The target is a cytoplasmic protein from Enterobacteriaceae, possibly a single domain of it.

Target sequence: MLAKYINMALLDSEPSATCQSETERDELSEVVKITSTWTFPDGVVIQCIREDELFQESVNQCPECWINWTVIESAGFPVLPRQKNFFNFCQQRFWLRKNIEIYHDT

Starting nanobody, numbered sequentially along the chain: QVQLQESGGGLVQAGGSLRLSCKASGISVSSLEVTWYRQAPGKERELVALILKNGATFTVDSVKGRFTISRDNVQNTVYLEMNNLKPEDTAVYYCNALDLSNFGFYWGQGTQVTVSS

The two are predicted to dock like this:
Amino acid sequence: MLAKYINMALLDSEPSATCQSETERDELSEVVKITSTWTFPDGVVIQCIREDELFQESVNQCPECWINWTVIESAGFPVLPRQKNFFNFCQQRFWLRKNIEIYHDT
Amino acid sequence: QVQLQESGGGLVQAGGSLRLSCKASGISVSSLEVTWYRQAPGKERELVALILKNGATFTVDSVKGRFTISRDNVQNTVYLEMNNLKPEDTAVYYCNALDLSNFGFYWGQGTQVTVSS
Repeated sequence: MLAKYINMALLDSEPSATCQSETERDELSEVVKITSTWTFPDGVVIQCIREDELFQESVNQCPECWINWTVIESAGFPVLPRQKNFFNFCQQRFWLRKNIEIYHDT
Repeated sequence: QVQLQESGGGLVQAGGSLRLSCKASGISVSSLEVTWYRQAPGKERELVALILKNGATFTVDSVKGRFTISRDNVQNTVYLEMNNLKPEDTAVYYCNALDLSNFGFYWGQGTQVTVSS
């Protein structure tokens, strides 16, 4: 359940999890590429790649931002889907709320 | 209600230093990713530096080695320390905060930095 691990990462709700982040400029696409990798105590590893634009237009409540989550290590658990993309944080929020509610009710 | 307030701008001679502050209220800066942008007249607002929630930082090449972003959780403030300032650094500087947990996206009002020879 990839959505559960993403939620734990974003909320910092698992204190034993560790996060390593790298940042770099992508010269070709004029973005900052941010790669963050979470290692959970159960051995699951997930990675987020996010591309923030170097140049901003006027204020937007949900500016465009490419976000990819990938399961690097499932540690024998059914962590699905293995990859998920979003084009802004609002899409990510909507998907997480829908998928977390489903799993919480099981 | 989340608010950001920039301060520390002003007029400085080339080679001088300033420290900009982005003070948050209504939320802890430890929960935020904070980015400094700048906008010169007639130009697009450009990213200068960012600090992630876990403390990792990025600084664009044009200011690398001269500008440092940092966070003080006790003062609830993110700083941009600017050294060896150049006339090209003249701009309005804005802080932007991203709250990933609640999907909040916030801007400050901006602070003017003017670097003269």

Every structure here, and the effect of every mutation, is computed rather than measured.

Problem: What does S101T, in the binder's CDR3, do to the starting design?

Solution: Predicted affinity is essentially unchanged. S101 donates a hydrogen bond to the backbone of target L10, whereas threonine, with its extra methyl group, rests against target L11. The exchange of a polar contact for a nonpolar one appears to be even. The starting design remains the running best.

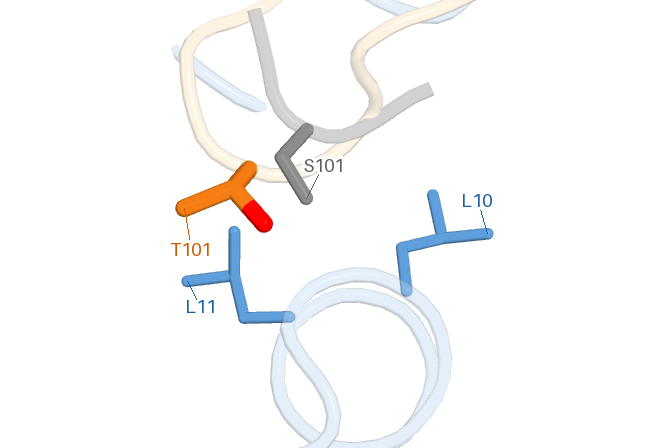
S101T beside target L10 and L11, with the old side chain in gray, the new one in orange and target residues in blue. Throughout, dashed lines are the polar contacts of just the one model drawn; the discussion ignores those that don't recur across predictions.

Problem: How does the CDR3 mutant L98F/L100Y compare?

Solution: The calculation has no real preference, and neither mutation is kept. F98 lies against target F89, as the leucine does. Y100 retains the contact with target L10, gives up F89 and hydrogen-bonds to target R50. Meanwhile, binder E33 comes close to the similarly charged target D52. These gains and losses may cancel.

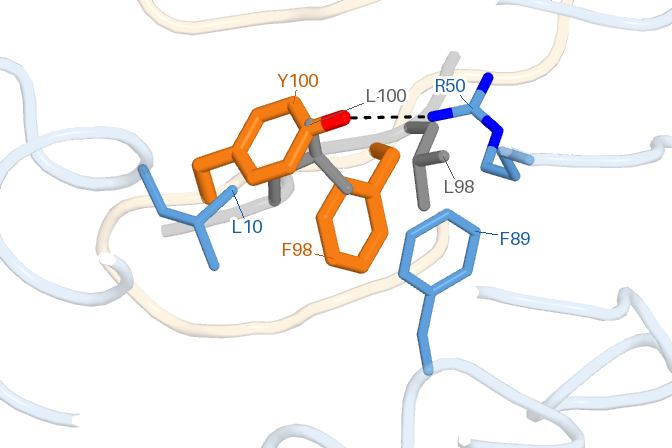
L98F/L100Y with target L10, R50 and F89.

Problem: What follows from pairing a CDR2 mutation with one in CDR3, as N54Q/N102I?

Solution: The mutant is about level by the score, so the running best stands. Binder N54 hydrogen-bonds to target S21, while the longer glutamine touches target C19 instead. Binder N102 has no steady partner, and isoleucine only grazes target R93. The bond to S21 seems dispensable.

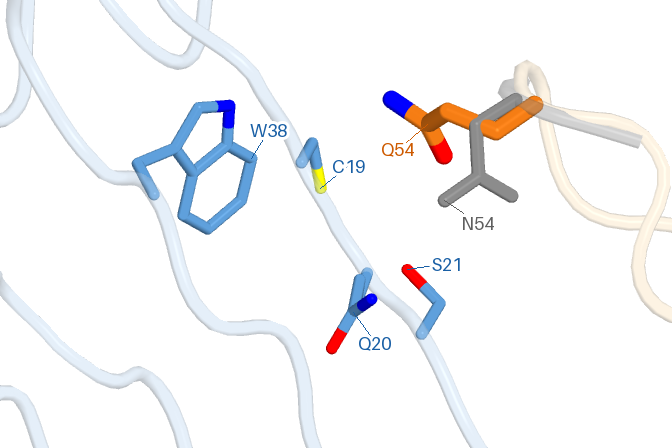
N54Q with target C19, Q20, S21 and W38.

Problem: What is the effect of E33F in CDR1?

Solution: It is predicted to weaken binding greatly and is discarded. Binder E33 forms a salt bridge with target R50, and with phenylalanine in its place the calculation finds no reliable arrangement of the complex. A bulky, uncharged ring cannot replace the carboxylate, which suggests that this charge pair anchors the interface.

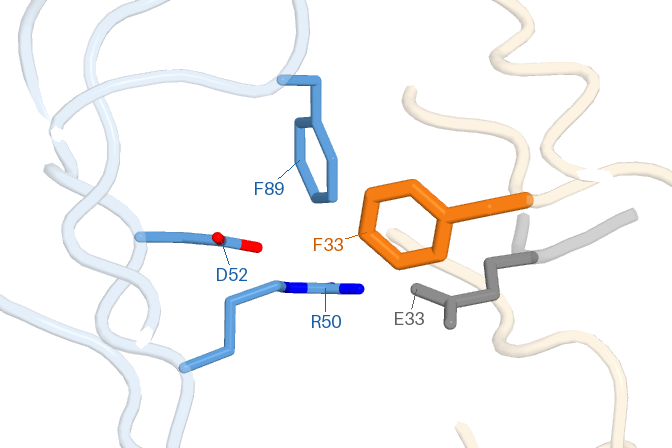
E33F with target R50, D52 and F89.

Problem: How does the complex respond to A56R in CDR2?

Solution: Predicted affinity decreases, and the alanine stays. Binder A56 only brushes target S21. Arginine lies against target S21 and E22, but the neighboring binder T57 loses its backbone hydrogen bond to target T23. The long side chain may shift CDR2 away from that strand, costing more than the added contact returns.

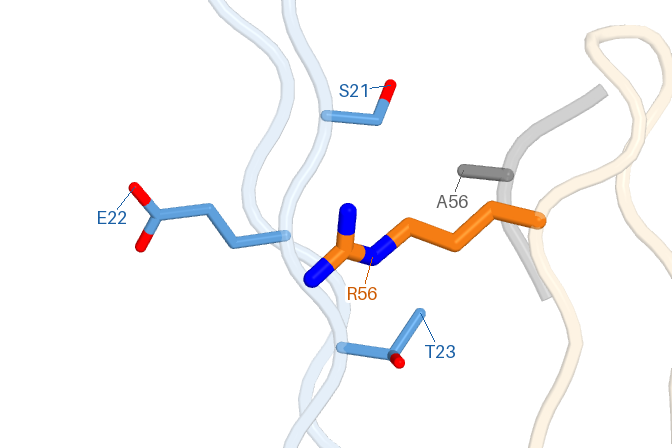
A56R with target S21, E22 and T23.

Problem: What happens with the aromatic mutations E33W/L98Y, in CDR1 and CDR3?

Solution: The calculation strongly disfavors the pair, which is dropped. The mutations replace the binder's salt bridge partner for target R50 and a leucine that touches target F89, and no dependable binding mode emerges. Losing E33 could suffice, given E33F, so little can be concluded about Y98.

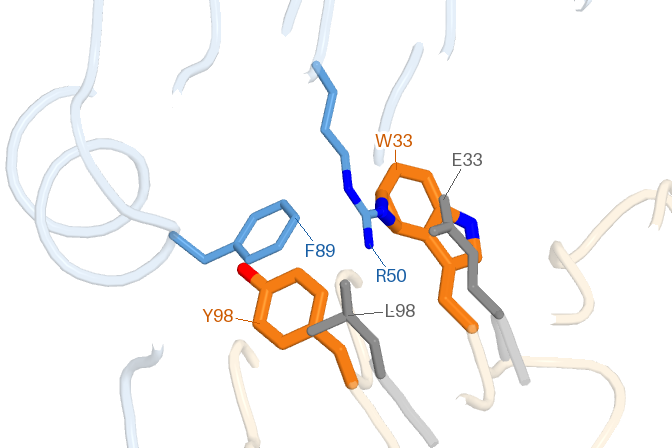
E33W/L98Y with target R50 and F89.

Problem: How does E33P/F103M, again spanning CDR1 and CDR3, fare?

Solution: It is far inferior by the score and is not carried forward. Proline cannot pair with target R50 and also constrains the backbone. Methionine replaces a ring that contacts target F89 and R93, but the mutant's placement is too uncertain to show what it does. The missing glutamate is again the likely cause.

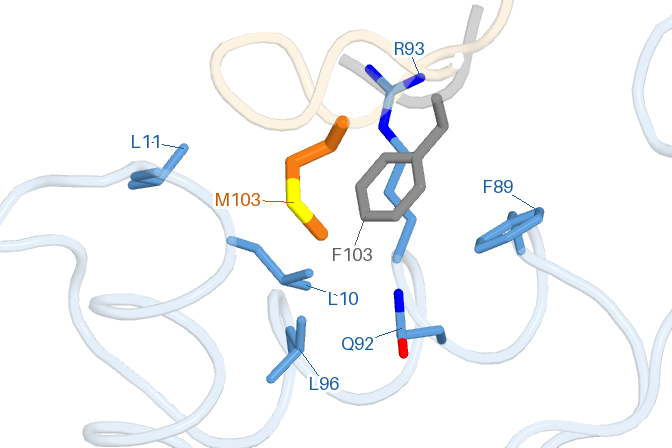
F103M with target L10, L11, F89, Q92, R93 and L96.

Problem: What does F103L do on its own in CDR3?

Solution: It is predicted to stabilize the complex, and the mutant becomes the running best. Phenylalanine touches target F89 and R93, while leucine keeps only R93. A smaller hydrophobic side chain may sit more comfortably against this helix, although the contacts alone do not explain the gain.

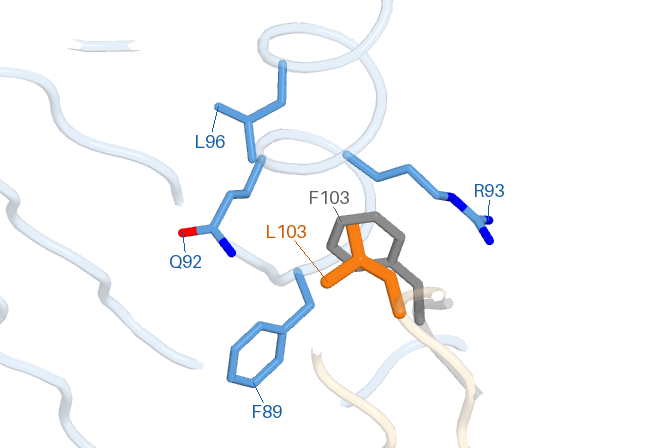
F103L with target F89, Q92, R93 and L96.

Problem: With L103 in place, what comes of F58R in CDR2?

Solution: Predicted affinity decreases sharply, so F58 is retained. The binder's ring covers target T23, R25 and V32, and the arginine mutant cannot be positioned with confidence. Arginine would bring a positive charge beside R25 and onto nonpolar V32, a patch that probably suits a hydrophobic residue.

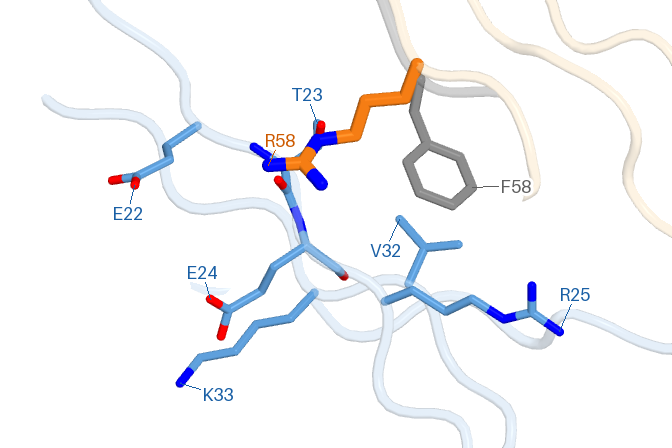
F58R, overlaid on the earlier design's pose, with target T23, E24, R25 and V32.

Problem: What is the result of N54E/S101N, in CDR2 and CDR3?

Solution: The pair is predicted to weaken binding and is set aside. Binder E54 preserves the hydrogen bond to target S21 and adds packing there. N101 leans on target L11, where serine only skims L10 and L11. Binder E33 also approaches the acidic target D52, but this occurs in L98F/L100Y without a net penalty, so the cause remains unclear.

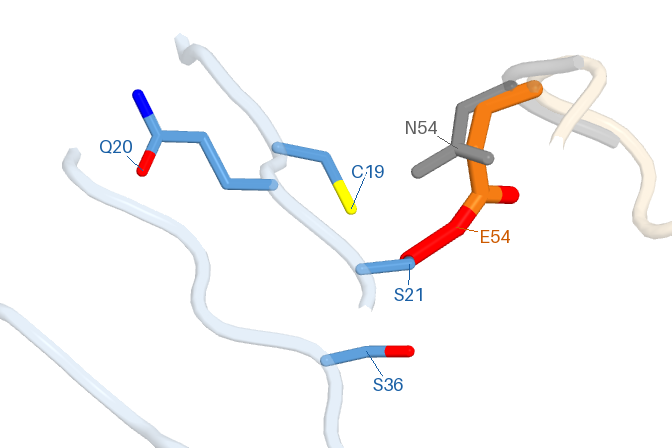
N54E with target C19, Q20, S21 and S36.

Problem: How does L52E/N54G/L98I/L100Q, which alters both CDR2 and CDR3, compare?

Solution: It is predicted to destabilize the complex severely, and nothing is kept. In the running best, binder L52, L98 and L100 meet target I34, F89 and L10, respectively, and binder N54 bonds to target S21. The mutant has no trustworthy docked structure. Placing glutamate and glutamine against hydrophobic residues is a plausible cause, but no single mutation can be blamed.

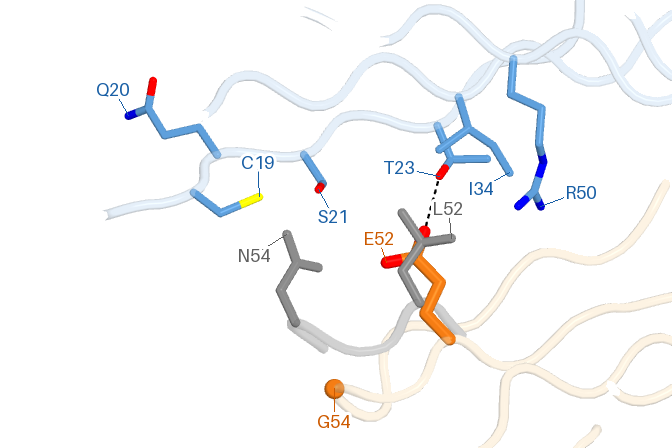
L52E and N54G with target C19, S21, T23, I34 and R50.

Problem: What does the CDR3 mutant L98D/N102V do?

Solution: The calculation disfavors it heavily, leaving the running best unchanged. Binder L98 rests on target F89, while N102 hardly reaches target R93, and the mutant's contacts cannot be assigned reliably. Aspartate is the likelier culprit, since burying a carboxylate against a phenyl ring is costly and isoleucine at 102 is tolerated in N54Q/N102I.

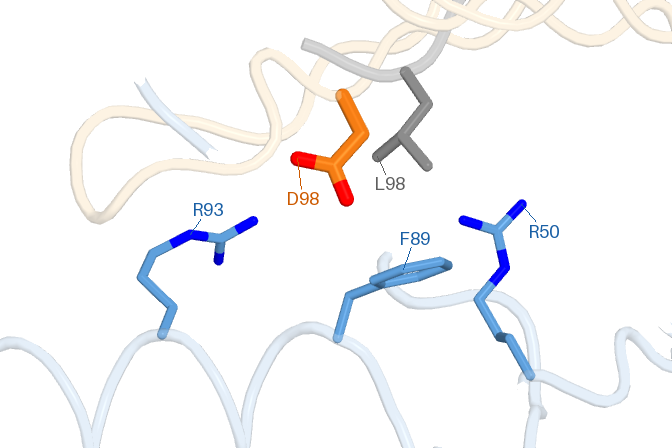
L98D with target R50, F89 and R93.

Problem: What is the effect of K53R/N102E, in CDR2 and CDR3?

Solution: Predicted affinity increases, and both mutations join F103L in the running best. Binder K53 lies against target D12, whereas arginine hydrogen-bonds to the backbone of target A9 and L10, as its guanidinium group is well suited to do. E102 still only grazes target R93, though its charge complements it. Elsewhere, binder L103 gains contact with target C90, and binder D61 is no longer near the acidic target E27. Either mutation, or both, could be responsible.

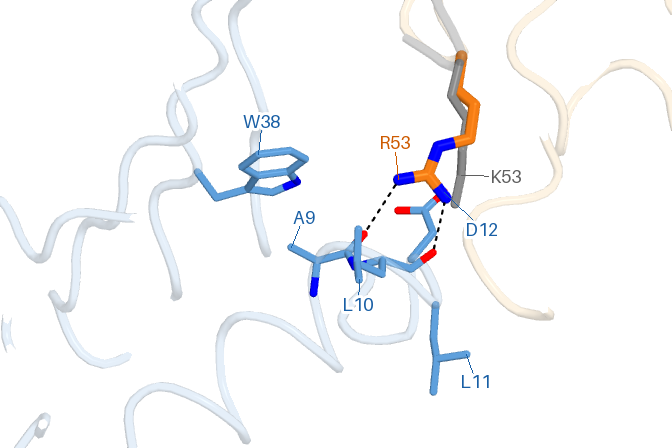
K53R with target A9, L10, L11 and D12.

Problem: How do the larger side chains of L52M/F105W, in CDR2 and CDR3, fare?

Solution: The mutant is inferior by the score and is not adopted. Binder M52 keeps leucine's contact with target I34 and also reaches target S21. W105 covers target Q61, C62, P63 and F89, as phenylalanine does, and adds a hydrogen bond to the Q61 backbone. These additions do not account for the decline, and more contact evidently need not mean a better predicted fit.

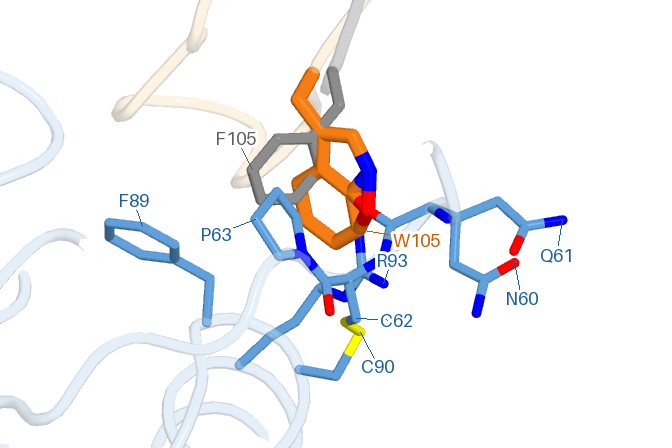
F105W with target Q61, C62, P63 and F89.

Problem: What happens when CDR2 receives just L52I?

Solution: It is predicted to weaken binding substantially, so the running best keeps leucine. Both isomers touch target I34, but the surroundings rearrange. Binder N54 loses its bond to target S21, F58 leaves target T23, and L100 leaves target F89. In return, binder R45 and L50 reach target V59 and V32, respectively, and binder D61 forms a salt bridge with target R25. Isoleucine branches nearer the backbone, which may shift the binder in a way these neighboring side chains accommodate poorly.

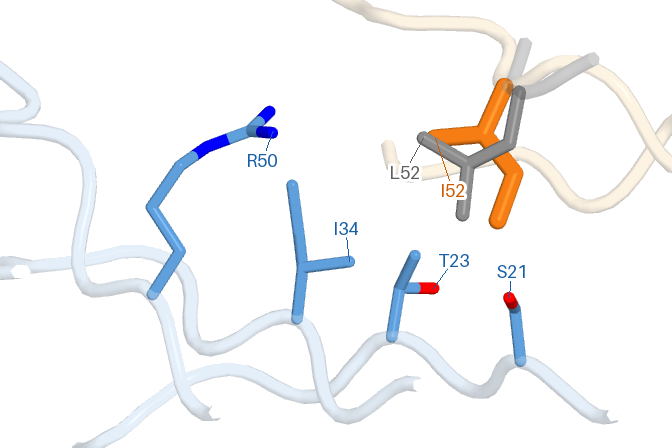
L52I with target S21, T23, I34 and R50.

Problem: What does L52I/F58L/L100Y/G104E, spread over CDR2 and CDR3, do?

Solution: The combination is predicted to strengthen binding and becomes the running best. Binder I52 now touches target T23 as well as I34, and L58 covers the ring's old partners, target T23, R25 and V32, plus E24. Y100 holds target L10 and F89 while hydrogen-bonding to target R50. Where glycine has no steady contact, E104 forms salt bridges with target R93 and R97.

Binder L50 also gains target V32 and I34, and binder R45 gains target V59. The binder gives up the bonds from R53 to target A9 and from N54 to target S21, along with S101's contact with target L11. The new charge pairs are an appealing explanation, but G104E is not tested alone. Since L52I by itself is strongly disfavored, its effect seems to depend on the accompanying mutations.

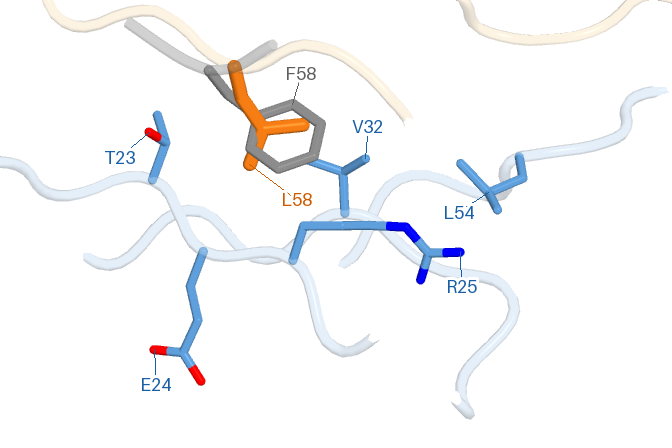
F58L with target T23, E24, R25, V32 and L54.

Problem: What follows when Y100L/L103F restores the starting residues at these CDR3 positions?

Solution: Predicted affinity decreases steeply, and Y100 and L103 stay. Binder L100 scarcely touches target L10 and lacks tyrosine's contacts with target F89 and R50. F103 trades target L96 for L10, F89 and Q92, keeps R93 and adds a backbone hydrogen bond to it. Binder R53 also regains target A9, and W107 meets target V59. Despite these gains, the result is consistent with the earlier preference for leucine at 103 and with a useful role for Y100, though their shares cannot be separated.

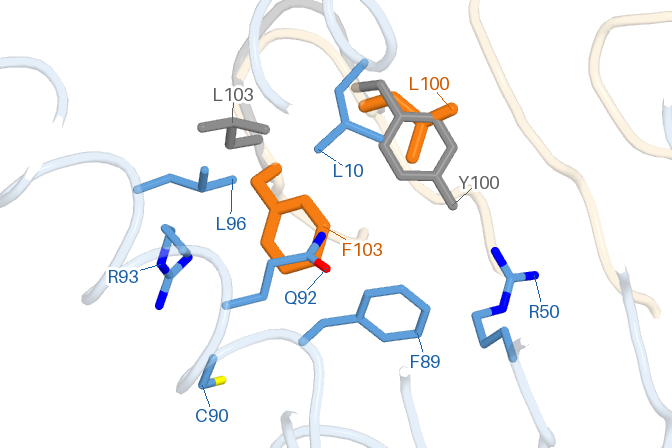
Y100L/L103F with target L10, R50, F89, Q92, R93 and L96.

Problem: How does I52F/N54Y/L103Y/F105E, in CDR2 and CDR3, compare?

Solution: It is far inferior by the score and is discarded, with no credible pose for the complex. Rings replace binder I52 at target T23 and I34, L103 at target R93 and L96, and N54, which only brushes target S21. Glutamate replaces the F105 ring that spans target Q61, C62, P63, F89 and C90. Crowding and a charge on this largely nonpolar patch could both contribute.

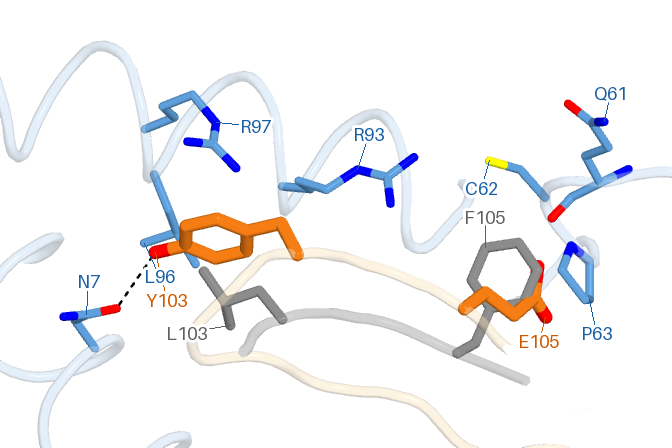
L103Y and F105E with target Q61, C62, P63, R93, L96 and R97.

The best design overall carries L52I/K53R/F58L/L100Y/N102E/F103L/G104E. It has a confidently modelled interface and is far superior to the start by the score.

Final sequence: QVQLQESGGGLVQAGGSLRLSCKASGISVSSLEVTWYRQAPGKERELVALIIRNGATLTVDSVKGRFTISRDNVQNTVYLEMNNLKPEDTAVYYCNALDYSELEFYWGQGTQVTVSS

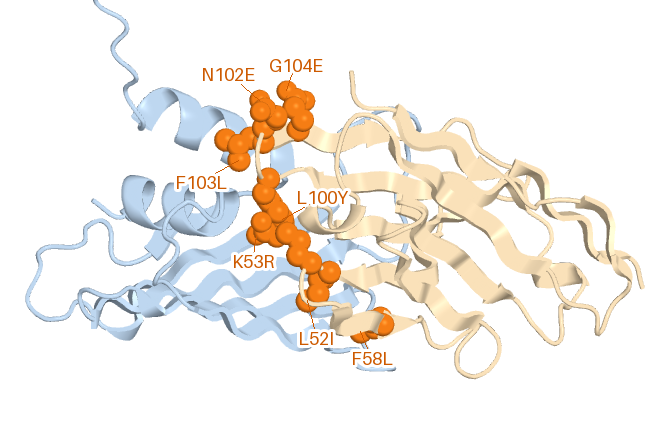
The final complex, with the target in pale blue, the binder in pale orange and side chains that differ from the start as orange spheres.

The predictions favor a binder that meets this target's arginines with acidic residues. The clearest case is binder E33 opposite target R50. In the best design, binder E104 also pairs with target R93 and R97, and binder D61 with target R25, while binder R53 supplies a hydrogen bond to the backbone of target L10.

Around these pairs, the calculation favors hydrophobic side chains of fitting size. Binder L50, I52 and L58 cover the patch around target T23, V32 and I34, with I52 favored only alongside its companion mutations. Binder L98, Y100 and F105 gather on target F89, Y100 also bonds to target R50, and leucine is preferred to phenylalanine at binder position 103. The unmutated framework completes the interface, with binder Y37, R45 and L47 hydrogen-bonding to the target loop from L54 to Q56.

The predictions argue against removing binder E33 or placing arginine at binder 56 or 58. Acidic residues at binder 52, 98 and 105 also look risky, although they appear only in combinations. Extra bulk or extra contacts alone are no guide to higher predicted affinity, and even an exchange of leucine for isoleucine needs to be judged together with its neighbors.